# Editing a minibinder against a putative pre-16S rRNA nuclease

The target is a putative pre-16S rRNA nuclease from Bacteroidota, or possibly one domain of it: MARIMAIDYGGKRTGLAVTDPLQIIANGLTTVDTKELFPFLKNYFSKEQVELVIIGEPKNWDESDTHATPLVKKFIEKFKKDFPGIPLLTVDERYTSKMAKQAMLDMGMKKKQRQNKKLVDEIAATIILQEYMERL

The starting binder is an 82-residue miniprotein: QSLFDLIKIAVDNTDPENLMVFLIPLYVYVSKLLKKGADSKEERKDGYRAKRYLKRRLKEFLKANGDDDDDDEEEEEEEEEQ

The two are predicted to dock like this:
């Protein structure tokens, strides 16, 4: 087996999570500046076997019927061009950042820790991956 | 084995530096499980036990790694929020 990666894609920051090679546990990997995302992915895929990438769409209540934001669509096009051997799956994760922040509050984290945007993004990516694994 | 036992084992085998990004998604998972399995008394009891454990471990982690700057922060309510 190879790893599964989840991406919580954002305009400024992108949270990343991966499984182990046996796909048993979802772990946070890192949060990167989005403009550095593709160099990071290229380097990571050269060192680790990833068989599937899952991307969460940060959907809002979008009154248009566009299912993916233009930002995510551009990411998907570039991903398929740069990494054609790796399947990409989109999932609806409109509320993962809210779930992460609410859990942090419930668990007693202080305001300063809850406002750590890179941490929140990494946790959100982990939740995306965990939810996907729950369906296997 | 109970869900609590499995969670405890997984947390005990996680590198300390990764605990925060590991504990919080598990808390979300158990919270969702409690909503789904609310009609089983044993599952509910086990889920609450797991949630208390996860909160305790996160508090211990935060104290070990940055408690000095957080201890006196009142829980001010910044307004709700953002």
């Amino acid at each position: 087996m190879a790893r599964i990666m989840a991406i919580d894609y954002g305009g400024k920051r992108t949270g990343l999570a991966v499984t182990d090679p046996l796909q048993i546990i979802a772990n946070g990997l890192t949060t990167v500046d989005t403009k550095e995302l593709f160099p990071f992915l290229k380097n990571y895929f050269s060192k680790e076997q990833v068989e599937l990438v899952i991307i969460g769409e940060p959907k809002n209540w979008d009154e248009s019927d566009t299912h993916a934001t233009p930002l995510v669509k551009k990411f998907i096009e570039k991903f398929k061009k740069d990494f054609p051997g790796i399947p990409l799956l989109t999932v609806d994760e409109r509320y993962t950042s809210k779930m992460a922040k609410q859990a942090m509050l419930d668990m007693g984290m202080k305001k300063k820790q809850r406002q750590n945007k890179k941490l929140v993004d990494e946790i959100a990516a982990t939740i995306i991956l965990q939810e996907y694994m729950e369906r296997l | 084995q109970s869900l609590f036992d499995l969670i405890k084992i997984a947390v005990d085998n996680t590198d300390p530096e990764n605990l925060m990004v590991f504990l919080i998604p598990l808390y979300v998972y158990v919270s969702k499980l409690l909503k789904k399995g609310a009609d089983s008394k044993e599952e509910r009891k086990d889920g609450y036990r797991a949630k208390r454990y996860l909160k305790r471990r996160l508090k211990e982690f935060l104290k070990a790694n940055g408690d000095d700057d957080d201890d006196d922060e009142e829980e001010e309510e910044e307004e709700e929020e953002q």

The site is mostly helical. It offers nonpolar side chains such as Met104, Met107, Leu119, Ile123 and Ile127, alongside polar ones such as Thr126, Gln130, Glu131 and Glu134. The binder meets it with its second and third helices. All structures and outcomes here are computed predictions, with no experiment behind them.

Each candidate is made from, and compared with, the best design so far, called the working design.

## 1. Asp67 to Leu

What happens when Asp67, in a binder loop, becomes Leu?

Result: The edit is predicted to strengthen binding, and it joins the working design. Asp67 has no lasting contact with the target, whereas Leu67 rests against the target's Gln113, which the binder's Leu62 stops touching. Since one contact replaces another, the benefit may come partly from removing a charge near the interface.

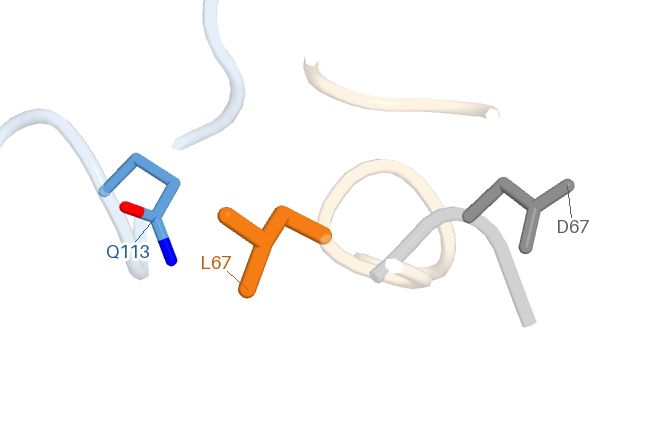
Asp67 to Leu, with the old side chain in gray overlaid on the new complex, the new one in orange and the target's Gln113 in blue. The close-ups each come from a single predicted structure, whose polar contacts are dashed; the discussion ignores those that don't recur across predictions.

## 2. Tyr29 to Asn

How does the binder fare with Asn in place of Tyr29, in helix 2?

Result: This candidate is expected to be a weaker binder and is dropped. Tyr29 lies against the target's Glu134, while the shorter Asn hydrogen-bonds to Gln130. The binder's Asn18 and Lys32 also pick up contacts with the target's Asn27 and Met99, but these gains apparently do not repay the loss of the ring.

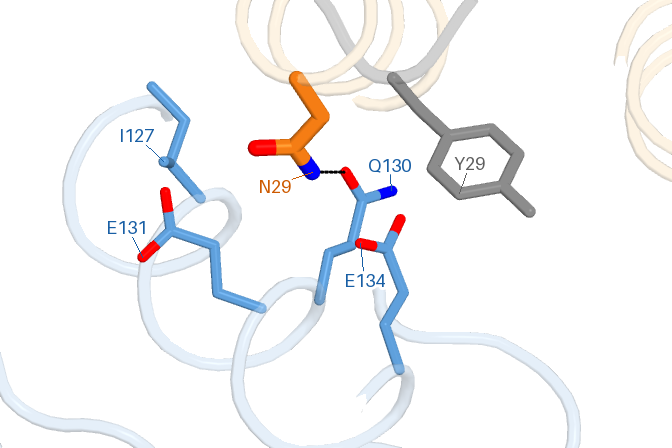
Tyr29 to Asn, with the target's Ile127, Gln130, Glu131 and Glu134.

## 3. Met20 to Tyr

What does changing Met20 to Tyr do, earlier in the same helix?

Result: It is predicted to destabilize the complex, so Met stays. Met20 touches the target's Met109 and Leu119, and Tyr keeps only Leu119, although the backbone of the binder's Leu67 gains a hydrogen bond to Gln113. A broad, rigid ring may fit here less easily than a flexible chain.

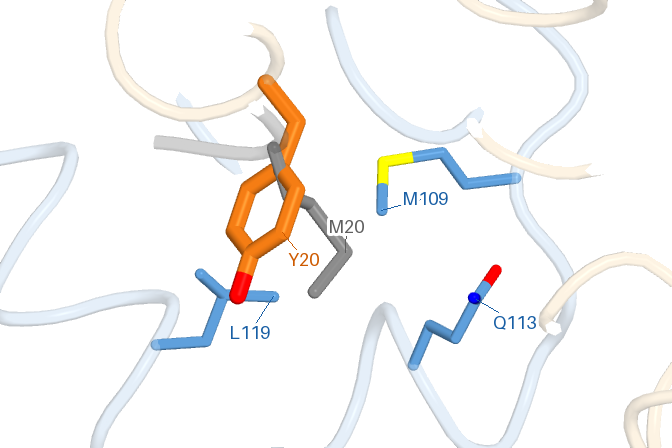
Met20 to Tyr, with the target's Met109, Gln113 and Leu119.

## 4. Leu54 to Lys

What follows if Leu54, in helix 3, becomes Lys?

Result: The edit is predicted to be strongly deleterious and is discarded. Leu54 only grazes the target's Met107, yet with Lys the binder can no longer be placed reliably. So slight a contact does not explain this; Leu54 may instead support the binder's own fold.

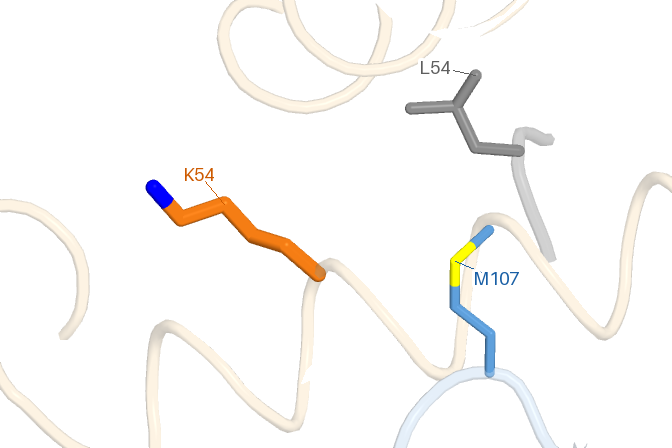
Leu54 to Lys, overlaid on the earlier complex beside the target's Met107.

## 5. Glu74 to Ile and Gln82 to Leu

What comes of two edits in the binder's acidic tail, Glu74 to Ile and Gln82 to Leu?

Result: Together they are predicted to be neutral, and neither is kept. Neither position holds on to the target before or after, so the added nonpolar surface seems to find no partner.

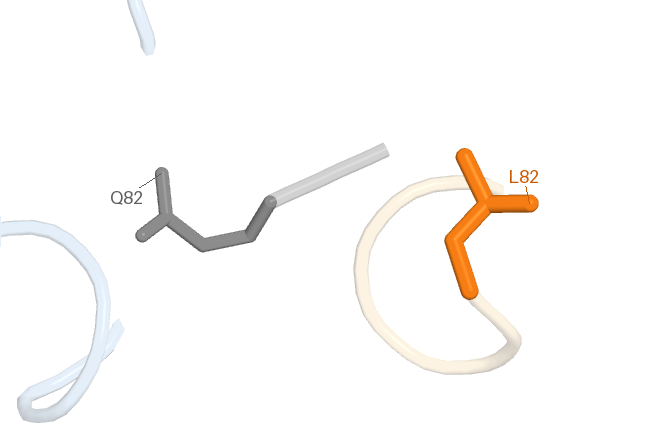
Gln82 to Leu, with the old binder overlaid on the new complex and no target residue near enough to draw.

## 6. Tyr27 to Ile

How does the complex respond when the binder's Tyr27, in helix 2, becomes Ile?

Result: Binding is predicted to weaken sharply, and Tyr is retained. Its ring lies across the target's Ala103, Asp106 and Met107, whereas Ile yields no trustworthy model of the complex. A short, branched side chain probably cannot cover the same surface.

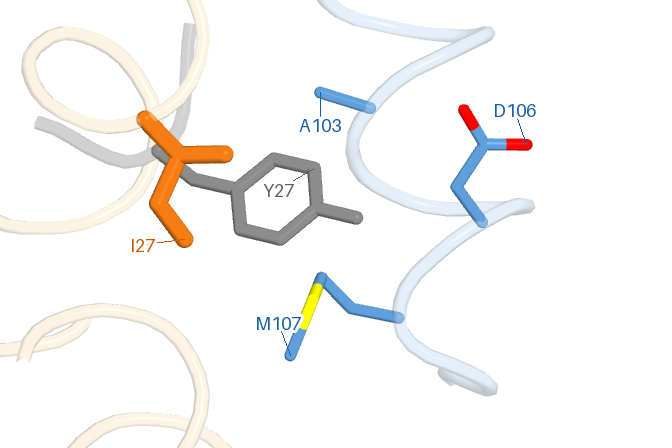
Tyr27 to Ile, with the target's Ala103, Asp106 and Met107.

## 7. Lys55 to Leu

What is the effect of replacing Lys55, in helix 3, with Leu?

Result: This candidate is expected to be a much weaker binder and is set aside. Lys55 leans on the target's Met107, and with Leu the binder's placement becomes uncertain. Leucine might seem a natural partner for methionine, but lysine offers a longer reach and a positive tip, which may matter near the target's Asp106.

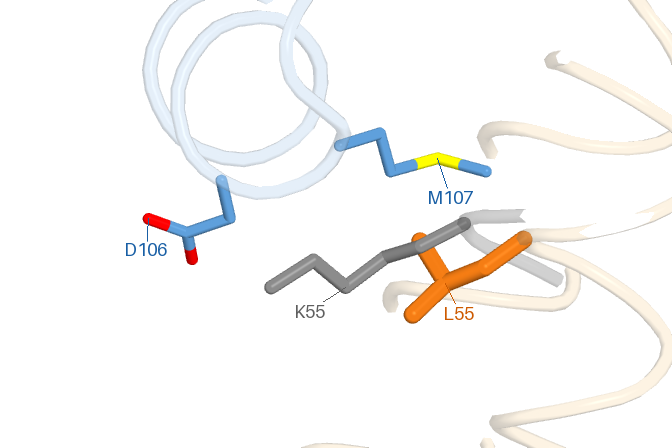
Lys55 to Leu, with the target's Asp106 and Met107.

## 8. Lys32 to Phe

What if Lys32, in helix 2, becomes Phe?

Result: The edit is predicted to weaken binding and is not kept. Lys32 forms salt bridges with the target's Glu131 and Glu134, while Phe finds no stable contact. The binder's Tyr29 gains a hydrogen bond to Glu134, apparently a poor substitute for pairing opposite charges.

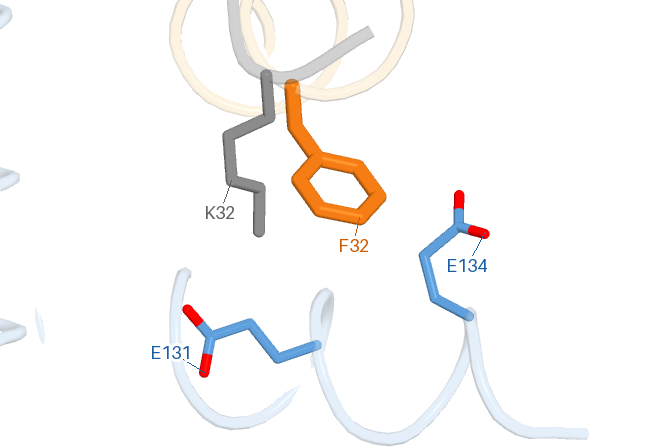
Lys32 to Phe, with the target's Glu131 and Glu134.

## 9. Pro25 to Ala

What happens when Pro25, within helix 2, becomes Ala?

Result: The edit is predicted to stabilize the complex greatly, and it enters the working design. Pro25 touches the target's Ile123, Thr126 and Ile127, and its backbone hydrogen-bonds to Gln130. Ala keeps only Thr126, while the binder's Asn18 gains a contact with the target's Asn27.

These contacts alone do not account for the gain. Proline lacks the backbone hydrogen that a helix uses for bonding, so alanine may allow a more regular helix, and its small size may let that helix sit close to the target.

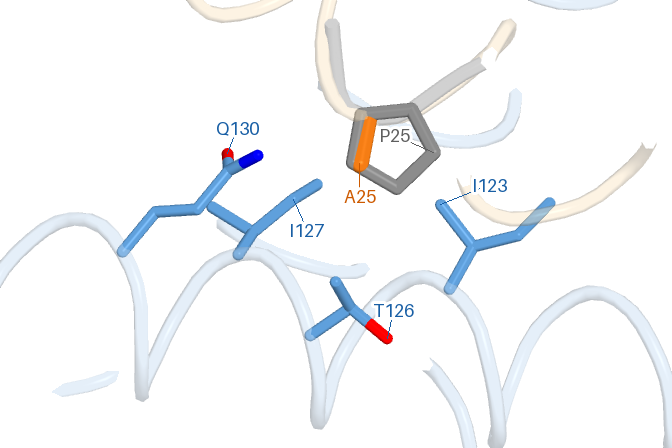
Pro25 to Ala, with the target's Ile123, Thr126, Ile127 and Gln130.

## 10. Ala25 to Asp

How does Asp compare with Ala25 at the same position?

Result: Asp is predicted to be highly deleterious, so Ala stays. Asp still touches the target's Thr126 and adds a hydrogen bond to it, but the binder's Asn18 loses the target's Asn27. Fitting a larger, charged group beside Ile123 and Ile127 probably costs more than the bond returns.

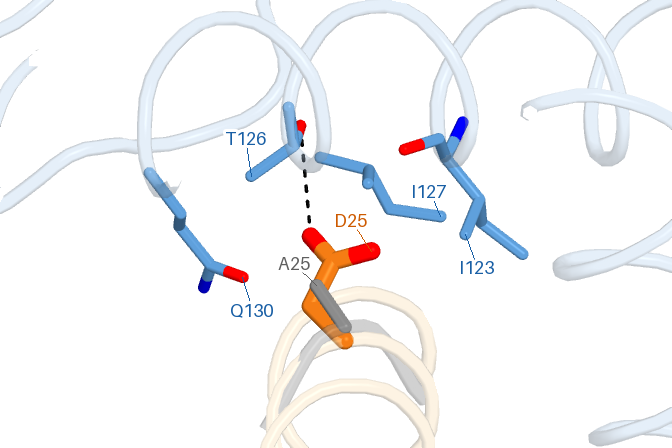
Ala25 to Asp, with the target's Ile123, Thr126, Ile127 and Gln130.

## 11. Met20 to Glu

What does Glu do in place of the binder's Met20?

Result: Predicted binding is essentially unchanged, and Met remains. In the current working design Met20 touches only the target's Leu119, and Glu does likewise. Taken with the Tyr candidate, this suggests that a flexible shape matters more here than being nonpolar.

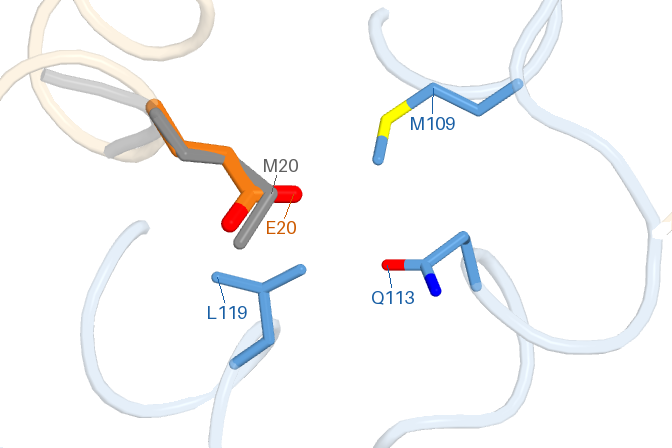
Met20 to Glu, with the target's Met109, Gln113 and Leu119.

## 12. Val21 to Ile and Tyr27 to Trp

What comes of enlarging two helix 2 residues, Val21 to Ile and Tyr27 to Trp?

Result: The pair is predicted to destabilize the complex and is dropped. Ile21 adds the target's Leu119 to valine's contacts with Glu122 and Ile123, while Trp27 covers Ala103, Asp106 and Met107 as Tyr does. The binder's Lys32 gains a salt bridge with Glu134, and Lys55 a hydrogen bond to the Asp106 backbone. These gains leave the decline unexplained, and this candidate cannot separate the two edits.

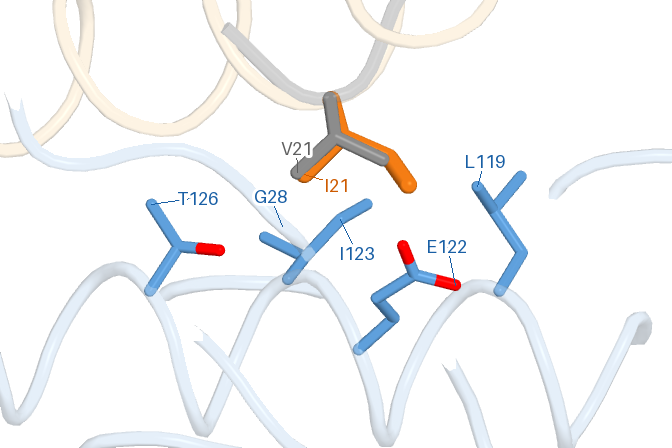
Val21 to Ile, with the target's Gly28, Leu119, Glu122, Ile123 and Thr126.

## 13. Glu78 to Leu

What happens when Glu78, in the binder's tail, becomes Leu?

Result: The edit is predicted to be neutral and is left out. Neither side chain settles against the target. The hydrogen bond from the binder's Lys55 to the target's Asp106 backbone appears here too, with no evident benefit.

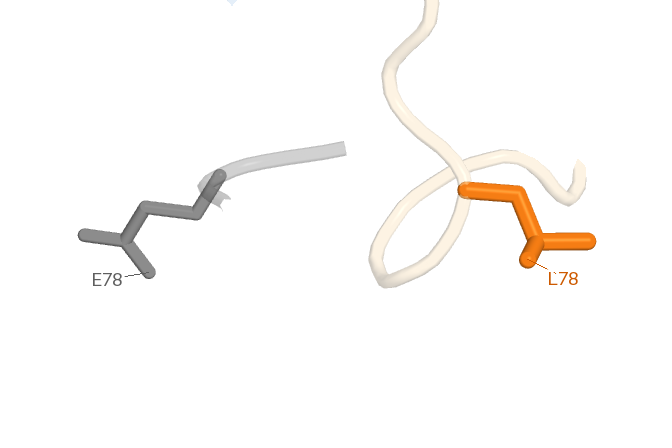
Glu78 to Leu, with the old binder overlaid on the new complex and no target residue close enough to show.

## 14. Glu74 to Arg

What does reversing a tail charge, Glu74 to Arg, do?

Result: This candidate is expected to bind about as well as the working design, which stays as it is. Glu74 now touches the target's Lys110, and Arg loses that contact, while the binder's Lys55 again bonds to the Asp106 backbone. The tail contact seems dispensable.

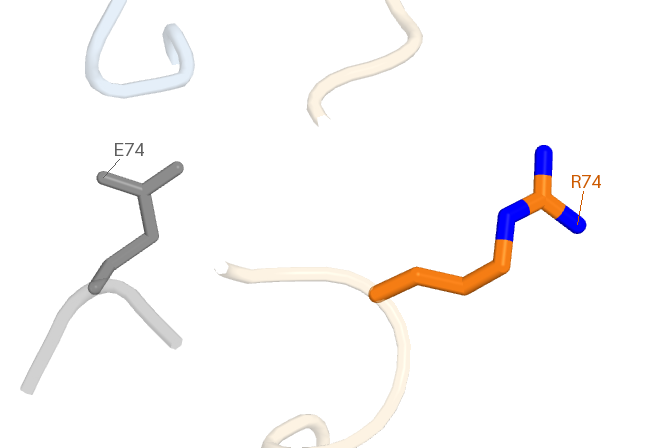
Glu74 to Arg, with the old binder overlaid on the new complex and no target residue in drawing range.

## 15. Ala25 to Leu and Glu78 to Gln

How does the binder fare with Ala25 to Leu in helix 2 and Glu78 to Gln in the tail?

Result: The combination is predicted to weaken binding severely and is discarded. Leu25 still touches the target's Thr126, but the binder's Asn18, Val21 and Val28 lose the target's Asn27, Ile123 and Met99, respectively. Position 78 stays free of the target and tolerated Leu earlier. The likelier cause, though not tested alone, is Leu25 wedging the helix away.

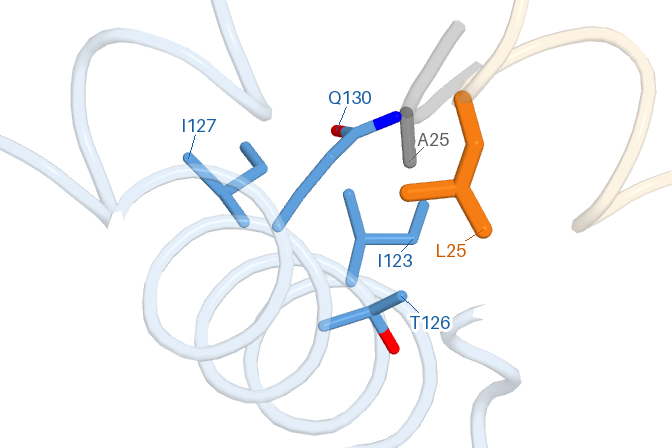
Ala25 to Leu, with the target's Ile123, Thr126, Ile127 and Gln130.

## 16. Asn18 to Gln

What if Asn18, early in helix 2, is lengthened to Gln?

Result: The predicted effect is neutral, so Asn stays. Both amides rest on the target's Asn27, which lies in a strand, and the extra carbon brings no new partner.

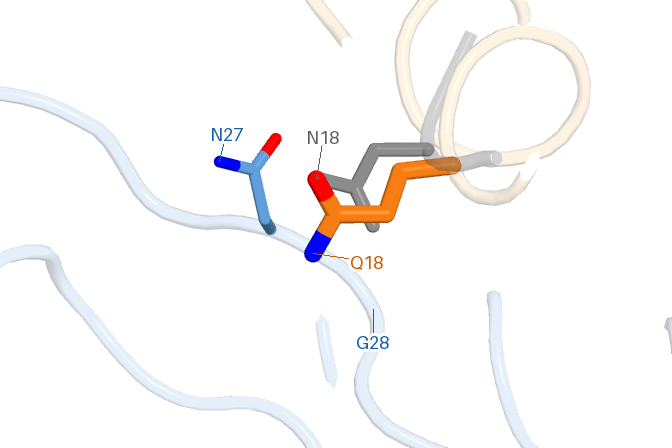
Asn18 to Gln, with the target's Asn27 and Gly28.

## 17. Tyr27 to Trp and Glu80 to Asp

What follows from pairing Tyr27 to Trp in helix 2 with Glu80 to Asp in the tail?

Result: This candidate is expected to be a stronger binder, and both edits are carried forward. Trp27 meets the same target residues as Tyr (Ala103, Asp106 and Met107), and the binder's Lys55 hydrogen-bonds to the Asp106 backbone, as it also does in neutral candidates. Position 80 makes no lasting contact either way.

The broader ring plausibly covers its patch better, though neither edit is isolated. If so, Ile21 is the likelier liability in candidate 12.

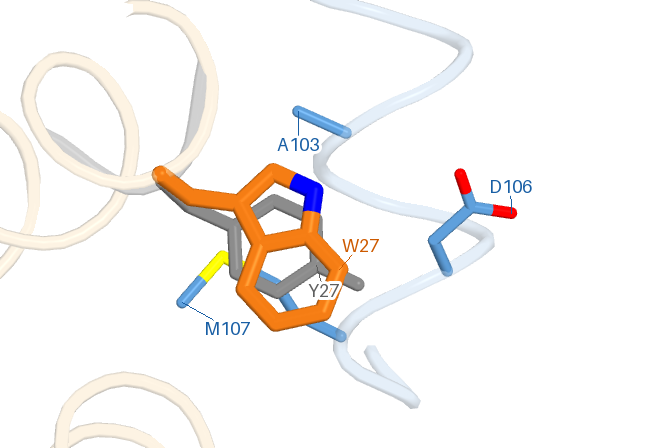
Tyr27 to Trp, with the target's Ala103, Asp106 and Met107.

## 18. Phe22 to Leu and Trp27 to Tyr

What happens in helix 2 when Phe22 becomes Leu and Trp27 returns to Tyr?

Result: The pair is predicted to be deleterious and is not adopted. Phe22 touches the target's Ile25, whereas Leu shifts to the target's Asn27 and the binder's Ala10 takes up Ile25. The binder's Asn18 loses Asn27, and Val21 loses Thr126. Position 27 keeps its partners. Either smaller side chain, or both, could be responsible.

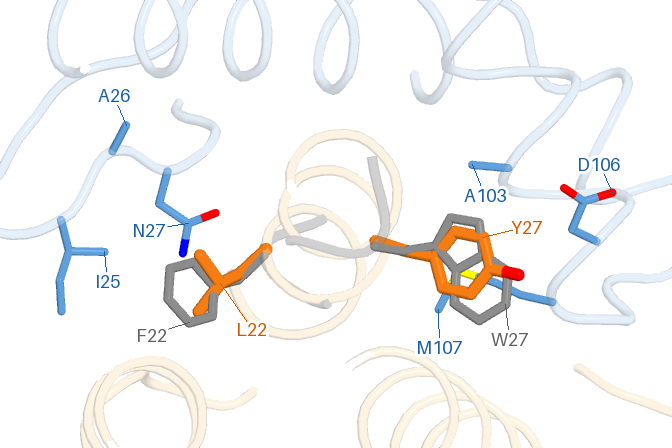
Trp27 to Tyr and Phe22 to Leu, with the target's Ile25, Ala26, Asn27, Ala103, Asp106 and Met107.

## 19. Val28 to Ala

What is the effect of trimming Val28, in helix 2, to Ala?

Result: The edit is predicted to weaken binding, so Val stays. Valine spans the target's Met99 and Ile127, while Ala reaches only Ile127. The binder's Ile24 gains a contact with Ala103, but the smaller side chain probably leaves a nonpolar gap.

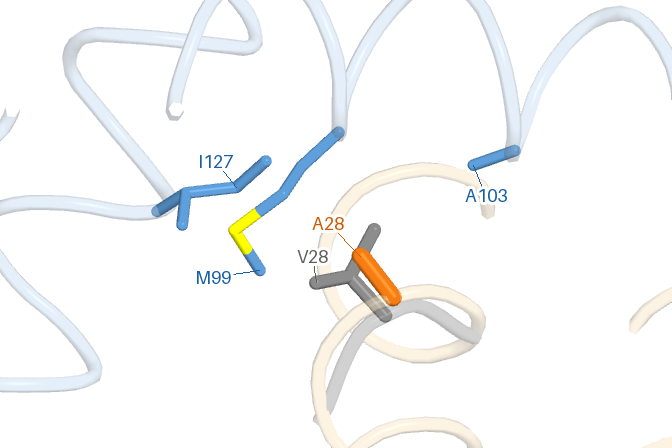
Val28 to Ala, with the target's Met99, Ala103 and Ile127.

## The final design

The best design overall is candidate 17: QSLFDLIKIAVDNTDPENLMVFLIALWVYVSKLLKKGADSKEERKDGYRAKRYLKRRLKEFLKANGLDDDDDEEEEEEEDEQ

It carries Pro25 to Ala, Tyr27 to Trp, Asp67 to Leu and Glu80 to Asp. It is expected to be a much stronger binder than the starting design, and its interface is modelled with confidence.

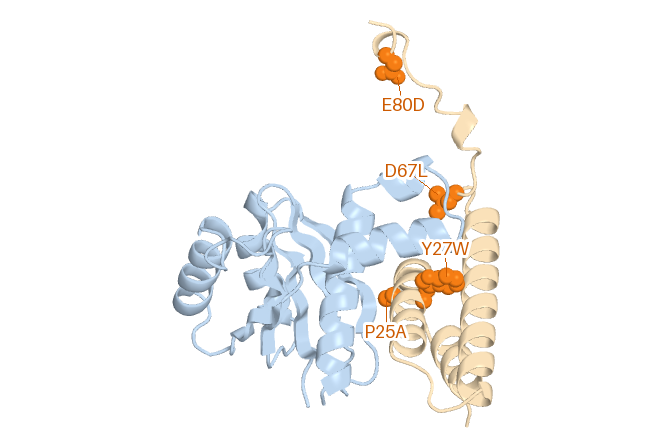
The final complex, with the target in pale blue, the binder in pale orange and side chains that differ from the start as orange spheres.

## What this target wants from a binder

The predictions favor a largely nonpolar face on binder helix 2. Val21 meets the target's Glu122, Ile123 and Thr126, Ile24 meets Met104, Met107, Met109 and Ile123, and Val28 bridges Met99 and Ile127. Position 25, facing Thr126, does best with a small, helix-friendly Ala. Position 27 wants a broad aromatic ring over Ala103, Asp106 and Met107, with Trp probably ahead of Tyr.

Around this core, the predictions favor Tyr29 against the target's Glu134 and a positive Lys32 beside Glu131 and Glu134. Helix 3 supplies a long Lys55 at Asp106 and Met107, with Leu58 and Leu62 covering the Met107 and Met109 patch. Leu is preferred to Asp at binder position 67, although its Gln113 contact is absent from the final model.

The predictions argue against proline, charge or probably bulk at binder position 25, a ring at 20, Lys at 54, shrinking 27, 28 or 29, and nonpolar replacements for Lys32 or Lys55. Edits confined to the tail make little difference, and an added contact or hydrogen bond is not by itself a sign of stronger predicted binding.